The binder, a nanobody, covered a helix and adjoining loops of an antibiotic biosynthesis monooxygenase and reached a hydrophobic pocket lined partly by the enzyme's strands. All structures and binding effects here were computed, and would need experiments to confirm them.

Target sequence: MTSTEGTEGTEGTERTERTEGTERIRVVVYLRAPEDGTEPLERAYREISWVRPDTVPGLLRSELLRDVDRPDEFVLHGEWESLEAYRTWQFGPDHKDNPSALRSFQDRSRGRHYAVYGIASEEV

Starting nanobody: EVQLVESGGGLVQPGGSLTLSCAASGFTFDEYNMAWYRQAPGKKRELVAGVSISGYTIYMDSVKGRFTISRDNAKNSVYLQMNSLRAEDTAVYYCAARSPGFFDLGFKYWGQGTLVTVSS

Computed backbone of the complex, before any changes:
């Protein structure tokens, strides 16, 4: 029953089907610091409890990124285990009564307030 | 003025089917995530199904494979096709719209609800 030819490595490769619950994703929210400095935005990020991995099922990592060439532009970056996990959070009632301190910093100058990316390709 | 008007509820036998409809007006429909919630007597309101602005759908586990949510942006409408209905599906069903902003918490608009009764 042994086969030394053919490693049919078709398993465990990237998922290209529309199995929405299995694709890892990245969520990017565009933010801009006010004219009087970045500290209010940075403080608001530290105060958000509902986007922390230890409280949100399926959220793997949260980061506040600053554009190194445009220091008033920021991105809230979230790593989610799957699109299903993100959409469950998005549609779920667990946003109860905790207004986001980051809302006033949304960068509304873009045609797109945030983006959700699947992993099309990656090198490890 | 914003309106979400549900229809299609009624009395149905177990194993039967119903299609719920929700007609929306007064806002830019294709910019809102849409959902169906339900509330049985004495229970908390719970998500049944949702459809995002991009057409991504999500379902509670107990309805997967039986219910289908869809949206028609040309008709400003969202639908819930309910098949293989069970007694535990008896509830008032609500259409809801969530604002498109990432930080817009909670559902902004709710319909009045339509009753679905599954009776043996």
């Amino acid at each position: 029953m042994t086969s030394t030819e053919g490693t049919e490595g078709t398993e465990g490769t990237e998922r290209t089907e529309r199995t929405e619950g299995t694709e890892r994703i990245r969520v990017v929210v565009y933010l801009r610091a006010p004219e009087d400095g970045t500290e209010p935005l940075e403080r608001a990020y530290r105060e958000i409890s509902w986007v922390r991995p230890d409280t949100v099922p399926g959220l793997l990592r949260s980061e506040l990124l600053r554009d190194v060439d445009r220091p008033d532009e920021f991105v809230l970056h979230g790593e989610w285990e799957s699109l299903e996990a993100y959409r469950t959070w998005q549609f779920g009632p667990d946003h109860k009564d905790n207004p986001s301190a980051l809302r006033s910093f949304q960068d509304r100058s873009r045609g797109r307030h945030y983006a959700v990316y699947g992993i099309a390709s990656e090198e490890v | 003025e914003v309106q979400l008007v549900e229809s299609g509820g009624g009395l149905v036998q177990p194993g039967g089917s119903l299609t719920l409809s929700c007609a929306a007006s007064g806002f830019t429909f294709d910019e809102y995530n849409m959902a169906w919630y339900r509330q049985a007597p004495g229970k908390k309101r719970e998500l049944v199904a949702g459809v995002s602005i991009s057409g991504y759908t999500i379902y509670m586990d107990s309805v997967k494979g039986r219910f289908t949510i869809s949206r028609d942006n040309a008709k400003n409408s969202v639908y819930l096709q309910m098949n293989s209905l069970r007694a535990e599906d008896t509830a008032v069903y609500y259409c809801a719209a969530r604002s498109p902003g990432f930080f817009d918490l909670g559902f902004k608009y709710w319909g009045q609800g339509t009753l679905v009764t599954v009776s043996s």

Numbering is sequential along each chain, and residues belong to the binder unless marked as the target's. Each variant was made from the parent sequence, the best design up to that point.

A35W enlarged a CDR1 alanine that lay against target F91. By the model's account, the edit likely diminished binding greatly, and it was dropped. No reliable binding pose emerged, perhaps because tryptophan found no room in a space that had suited a methyl group.

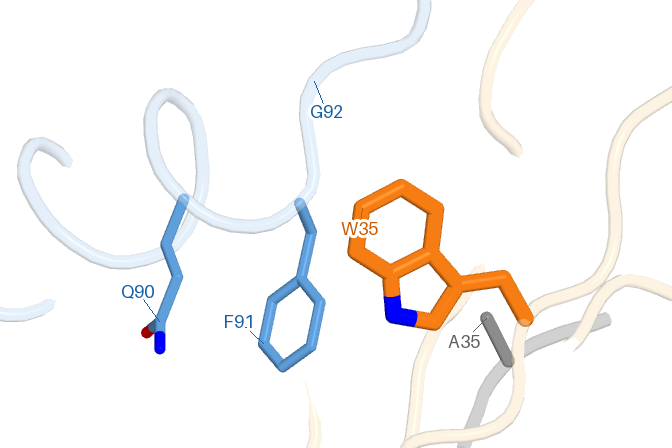
A35W beside target Q90, F91 and G92, with the old side chain gray, the new one orange and the target's residues blue. Dashes in these pictures mark polar contacts in a single prediction; the text goes by what most predictions agree on, which may be fewer bonds.

F107L replaced a CDR3 ring that also rested on target F91. Predicted binding held, and the parent sequence stayed. Leucine made no lasting contact and the pose shifted, bringing R98 against target F91 and D61 near the like-charged target E84. The phenylalanine's contact seemed dispensable.

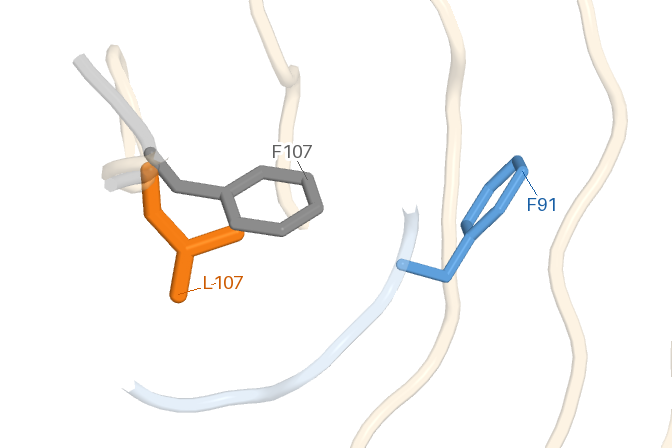
F107L beside target F91.

P100T and F102N changed two CDR3 residues: P100 grazed target Y114, while F102 sat among target V27, V29, W50, L76, Y86, W89 and Y114. Set against the parent sequence, the variant was a weaker predicted binder and was discarded. It could not be placed with confidence. A small polar amide probably suited the hydrophobic pocket poorly, though neither edit was tried alone.

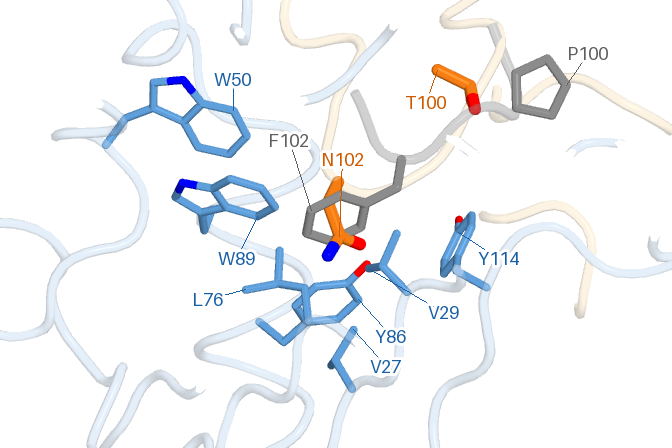
F102N and P100T laid onto the parent sequence's pose, among target residues including W50, Y86, W89 and Y114.

F107M exchanged the ring on target F91 for a flexible side chain. The model suggested no real effect on binding, and the edit was not kept. Like leucine, methionine found no stable partner, again implying that the ring's packing contributed little. Elsewhere, Y56 came against target E84.

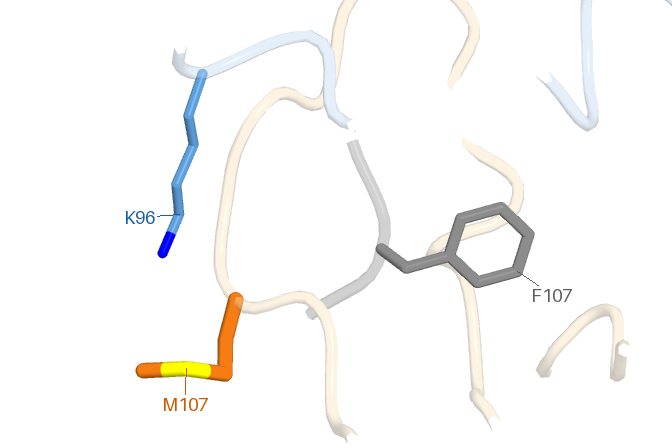
F107M near target K96, with the old binder laid onto the new pose.

G101V and D104Q altered a CDR3 glycine that brushed target Y114 and an aspartate that formed a salt bridge with target R103. Computed binding worsened, and both were dropped. The pose was uncertain. Losing the charge pair or restricting the loop with a branched residue could each have been responsible.

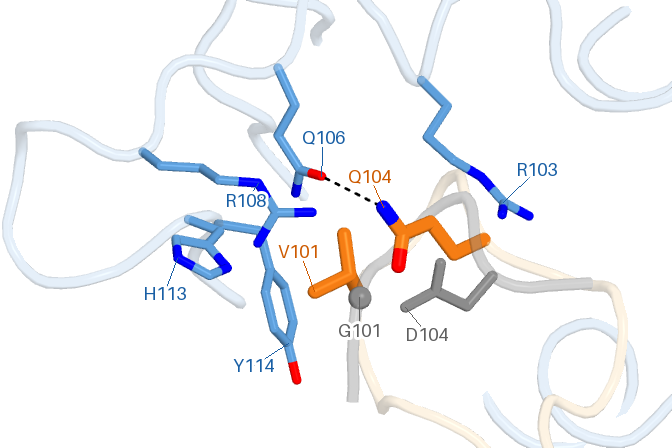
D104Q and G101V near target R103, Q106, R108, H113 and Y114.

N33F and L105D changed a CDR1 asparagine on target F91 and a CDR3 leucine on target W50, H95 and P99. The variant was modelled as equivalent to the parent sequence, which was retained. F33 spread across target R87, Q90 and F91, D105 traded packing for a salt bridge with target R103, and Y56 met target E84. Gains and losses may have cancelled.

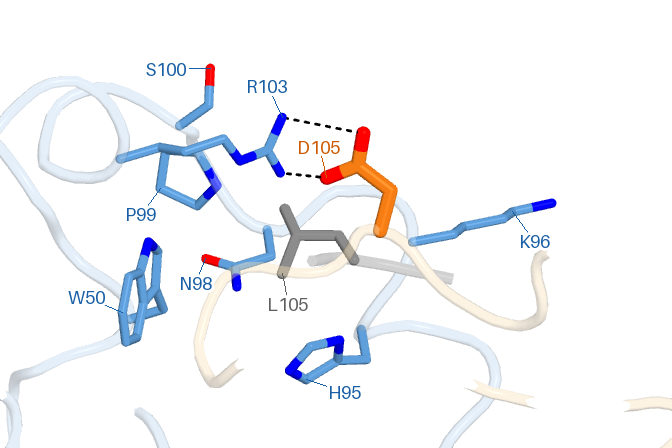
L105D among target residues including W50, H95, P99 and R103.

S54M and G106L enlarged two residues with only glancing contacts, S54 in CDR2 with target R87 and G106 in CDR3 with target H95. According to the model, the pair likely left binding unchanged, and neither was kept. M54 had no consistent contact and L106 only skimmed target D94 and H95, so the extra hydrophobic surface apparently went unused.

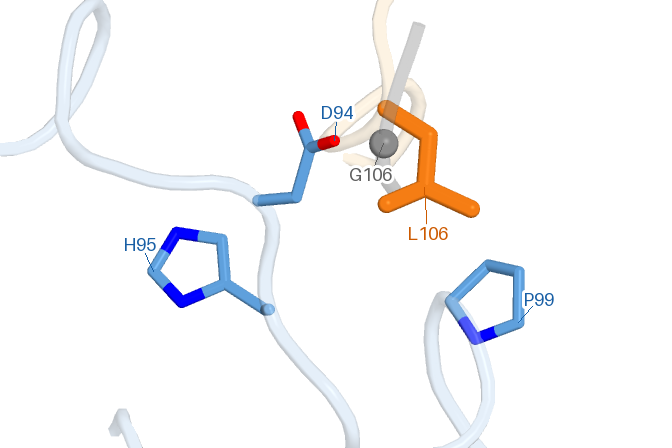
G106L near target D94, H95 and P99.

I58Q put an amide in place of a CDR2 isoleucine lying on target R87 and F91. Predicted binding worsened, so isoleucine stayed. No dependable pose was found. The target's aromatic ring and the aliphatic stem of its arginine plausibly preferred a nonpolar neighbour.

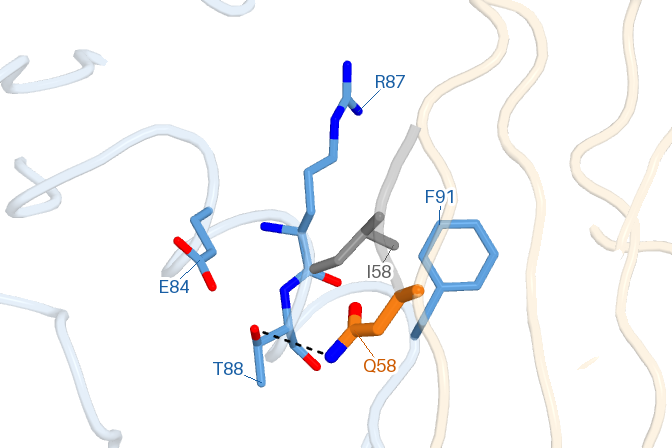
I58Q beside target E84, R87, T88 and F91.

F107Y added a hydroxyl to the ring that leaned on target F91. Compared with the parent sequence, this variant was a stronger predicted binder, and it took its place. Y107 kept the packing and added a hydrogen bond to the backbone of target F91. Since leucine and methionine had given up that packing at no evident cost, the hydrogen bond was the likely source of the gain.

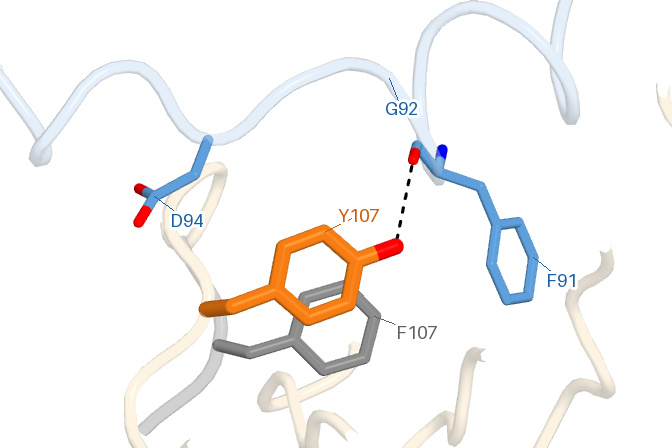
F107Y beside target F91, G92 and D94.

S52T and P100A changed a CDR2 serine that now touched target F91 and a proline whose backbone was hydrogen-bonded to target Y114. From what the model said, the pair likely enhanced binding, and both were carried forward. T52 reached target R87 as well as F91, and A100 kept the backbone bond. F102 gained contact with target Y86 and L105 a backbone-to-backbone bond with target H95, while Y37 left target P93. The added methyl, a less constrained CDR3, or both may have helped.

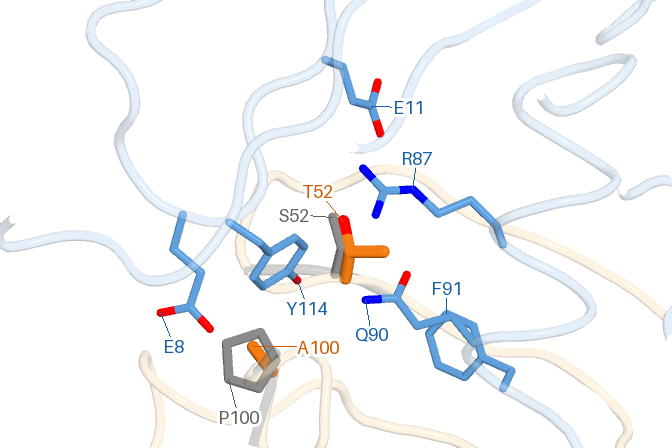
P100A and S52T with target residues including R87, Q90, F91 and Y114.

Y56I and Y107F replaced two tyrosines: Y56 in CDR2 lay on target L83 and R87, and Y107 bonded to the backbone of target F91 and, through its own backbone, to target D94. Modelled binding worsened, and the parent sequence stood. In a shifted pose, I56 touched target E8 and R87, and F107 merely rested on target F91. Hydrogen bonds from Y37 to target G92 and from L105 to target H95 also disappeared. This fitted a role for the Y107 hydroxyl, although Y56I may have shared the blame.

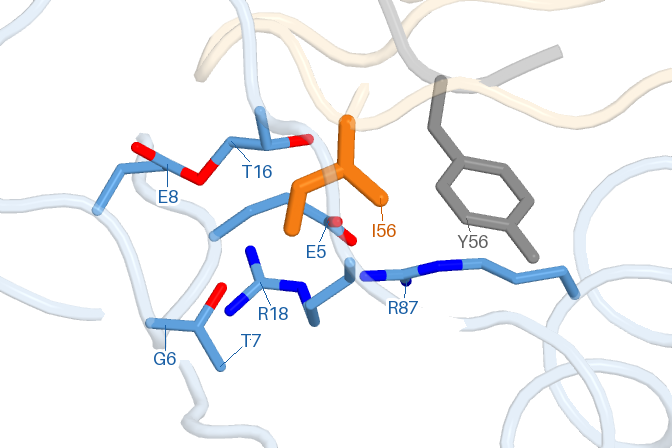
Y56I with target residues including E8, R18 and R87.

G101F placed a ring where glycine had scarcely met target Y114. The variant was computed to bind more strongly than the parent sequence and succeeded it. F101 lay against target R108, perhaps benefiting from the attraction between an aromatic face and a cation. F103 also gained packing with target L76, L105 a backbone hydrogen bond to target N98, and Y107 packing with target F91.

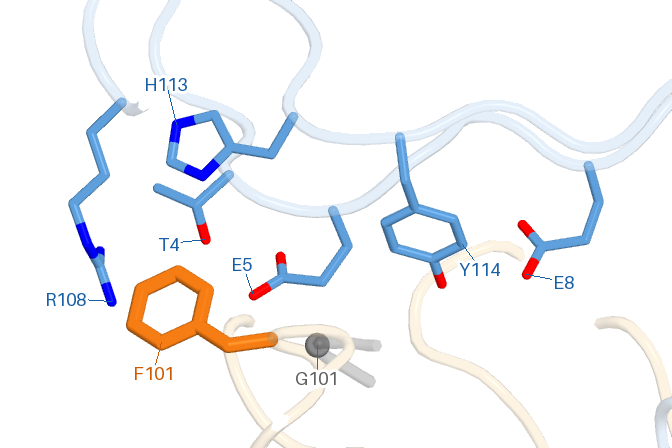
G101F with target residues including R108, H113 and Y114.

Y56S and F101D removed two rings, the first by now only grazing target R87 and the second resting on target R108. The model indicated that binding likely improved, and both edits entered the parent sequence. S56 hydrogen-bonded to target R87. D101 formed a salt bridge with target R108, bonded to target Q106 and touched target H113. Polar partners seemed to suit these arginines better than rings, though the credit could not be divided between the edits.

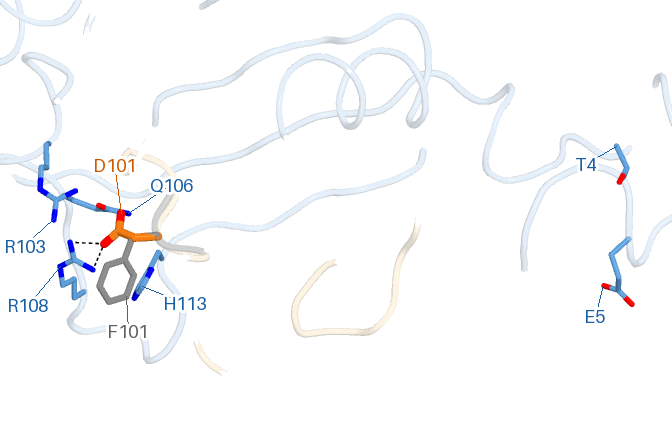
F101D with target residues including R103, Q106, R108 and H113.

T57G and F102E changed a CDR2 threonine with no regular target contact and the phenylalanine enclosed by target V27, V29, W50, Y86, W89 and Y114. Predicted binding declined, and the pair was discarded. The pose moved: E102 paired with target R103 and R108, F103 picked up target V27 and Y86, and the A100 backbone bonded to target Y114. G57 still had no partner, S56 lost its bond to target R87, and R98 lost its links to target G92 and D94. The new salt bridges probably could not repay the loss of a ring from the pocket, though glycine may also have loosened CDR2.

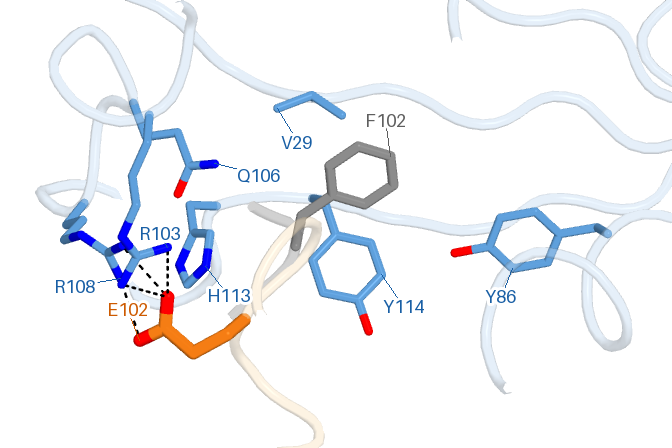
F102E with target residues including V29, Y86, R103 and R108.

F103S shrank the neighbouring CDR3 ring, which contacted target V29, L31, W50, L76, S100, L102, R103 and Q106. Against the parent sequence, the variant was a far weaker predicted binder and was rejected. It yielded no trustworthy pose. Serine was presumably too small and polar to fill that part of the pocket.

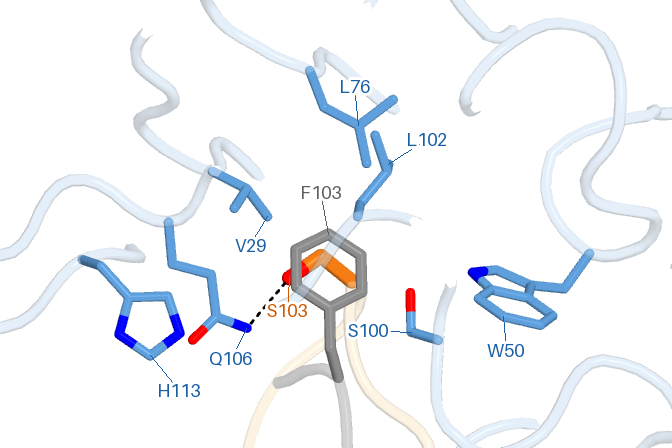
F103S among target residues including V29, W50, L76 and L102.

R98K swapped a CDR3 arginine that bonded to the backbones of target Q90 and G92 and formed a salt bridge with target D94. By the model's estimate, the edit likely had no effect on binding, and arginine stayed. Lysine kept only the bond to target Q90. Y37 regained target P93, while D101 lost target H113 and L105 its backbone bond to target H95. The contacts did not explain why these losses cost so little.

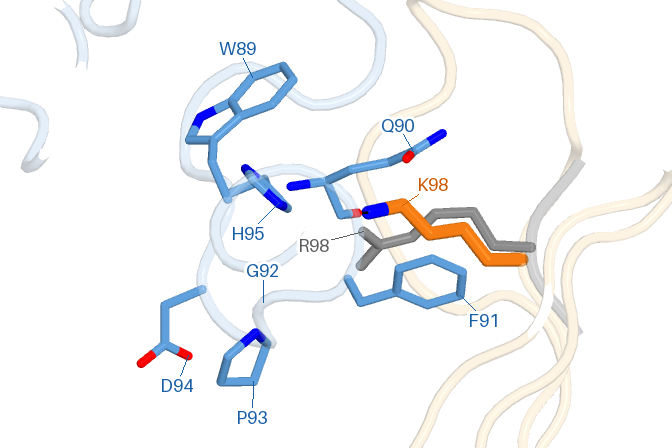
R98K with target residues including Q90, G92 and D94.

The best design overall was the one produced by Y56S and F101D. Relative to the start it carried S52T, Y56S, P100A, G101D and F107Y, and it was predicted to bind far better, with a confidently modelled interface.

Final nanobody: EVQLVESGGGLVQPGGSLTLSCAASGFTFDEYNMAWYRQAPGKKRELVAGVTISGSTIYMDSVKGRFTISRDNAKNSVYLQMNSLRAEDTAVYYCAARSADFFDLGYKYWGQGTLVTVSS

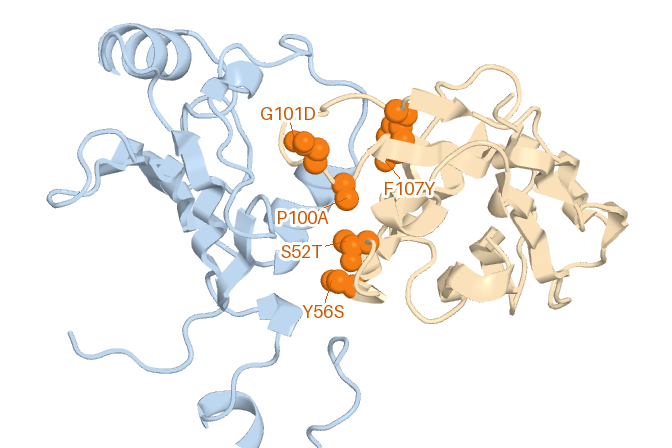
The final complex, with the target pale blue, the binder pale orange and side chains that differ from the start as orange spheres.

The predictions favored large hydrophobic side chains at binder positions 102 and 103, here two phenylalanines, filling the pocket around target V29 and W50. Around target F91 they favored a small residue at 35, a nonpolar one at 58 and a tyrosine at 107 able to hydrogen-bond to the target backbone, with T52 and A100 helping as a pair. The target's arginines were best served by polar or acidic partners: S56 for target R87, D101 for target R108 and, less certainly, D104 for target R103. The predictions argued against bulk at 35, a polar amide at 58 and polar or charged replacements for the pocket rings, while enlarging 54 and 106 together offered nothing.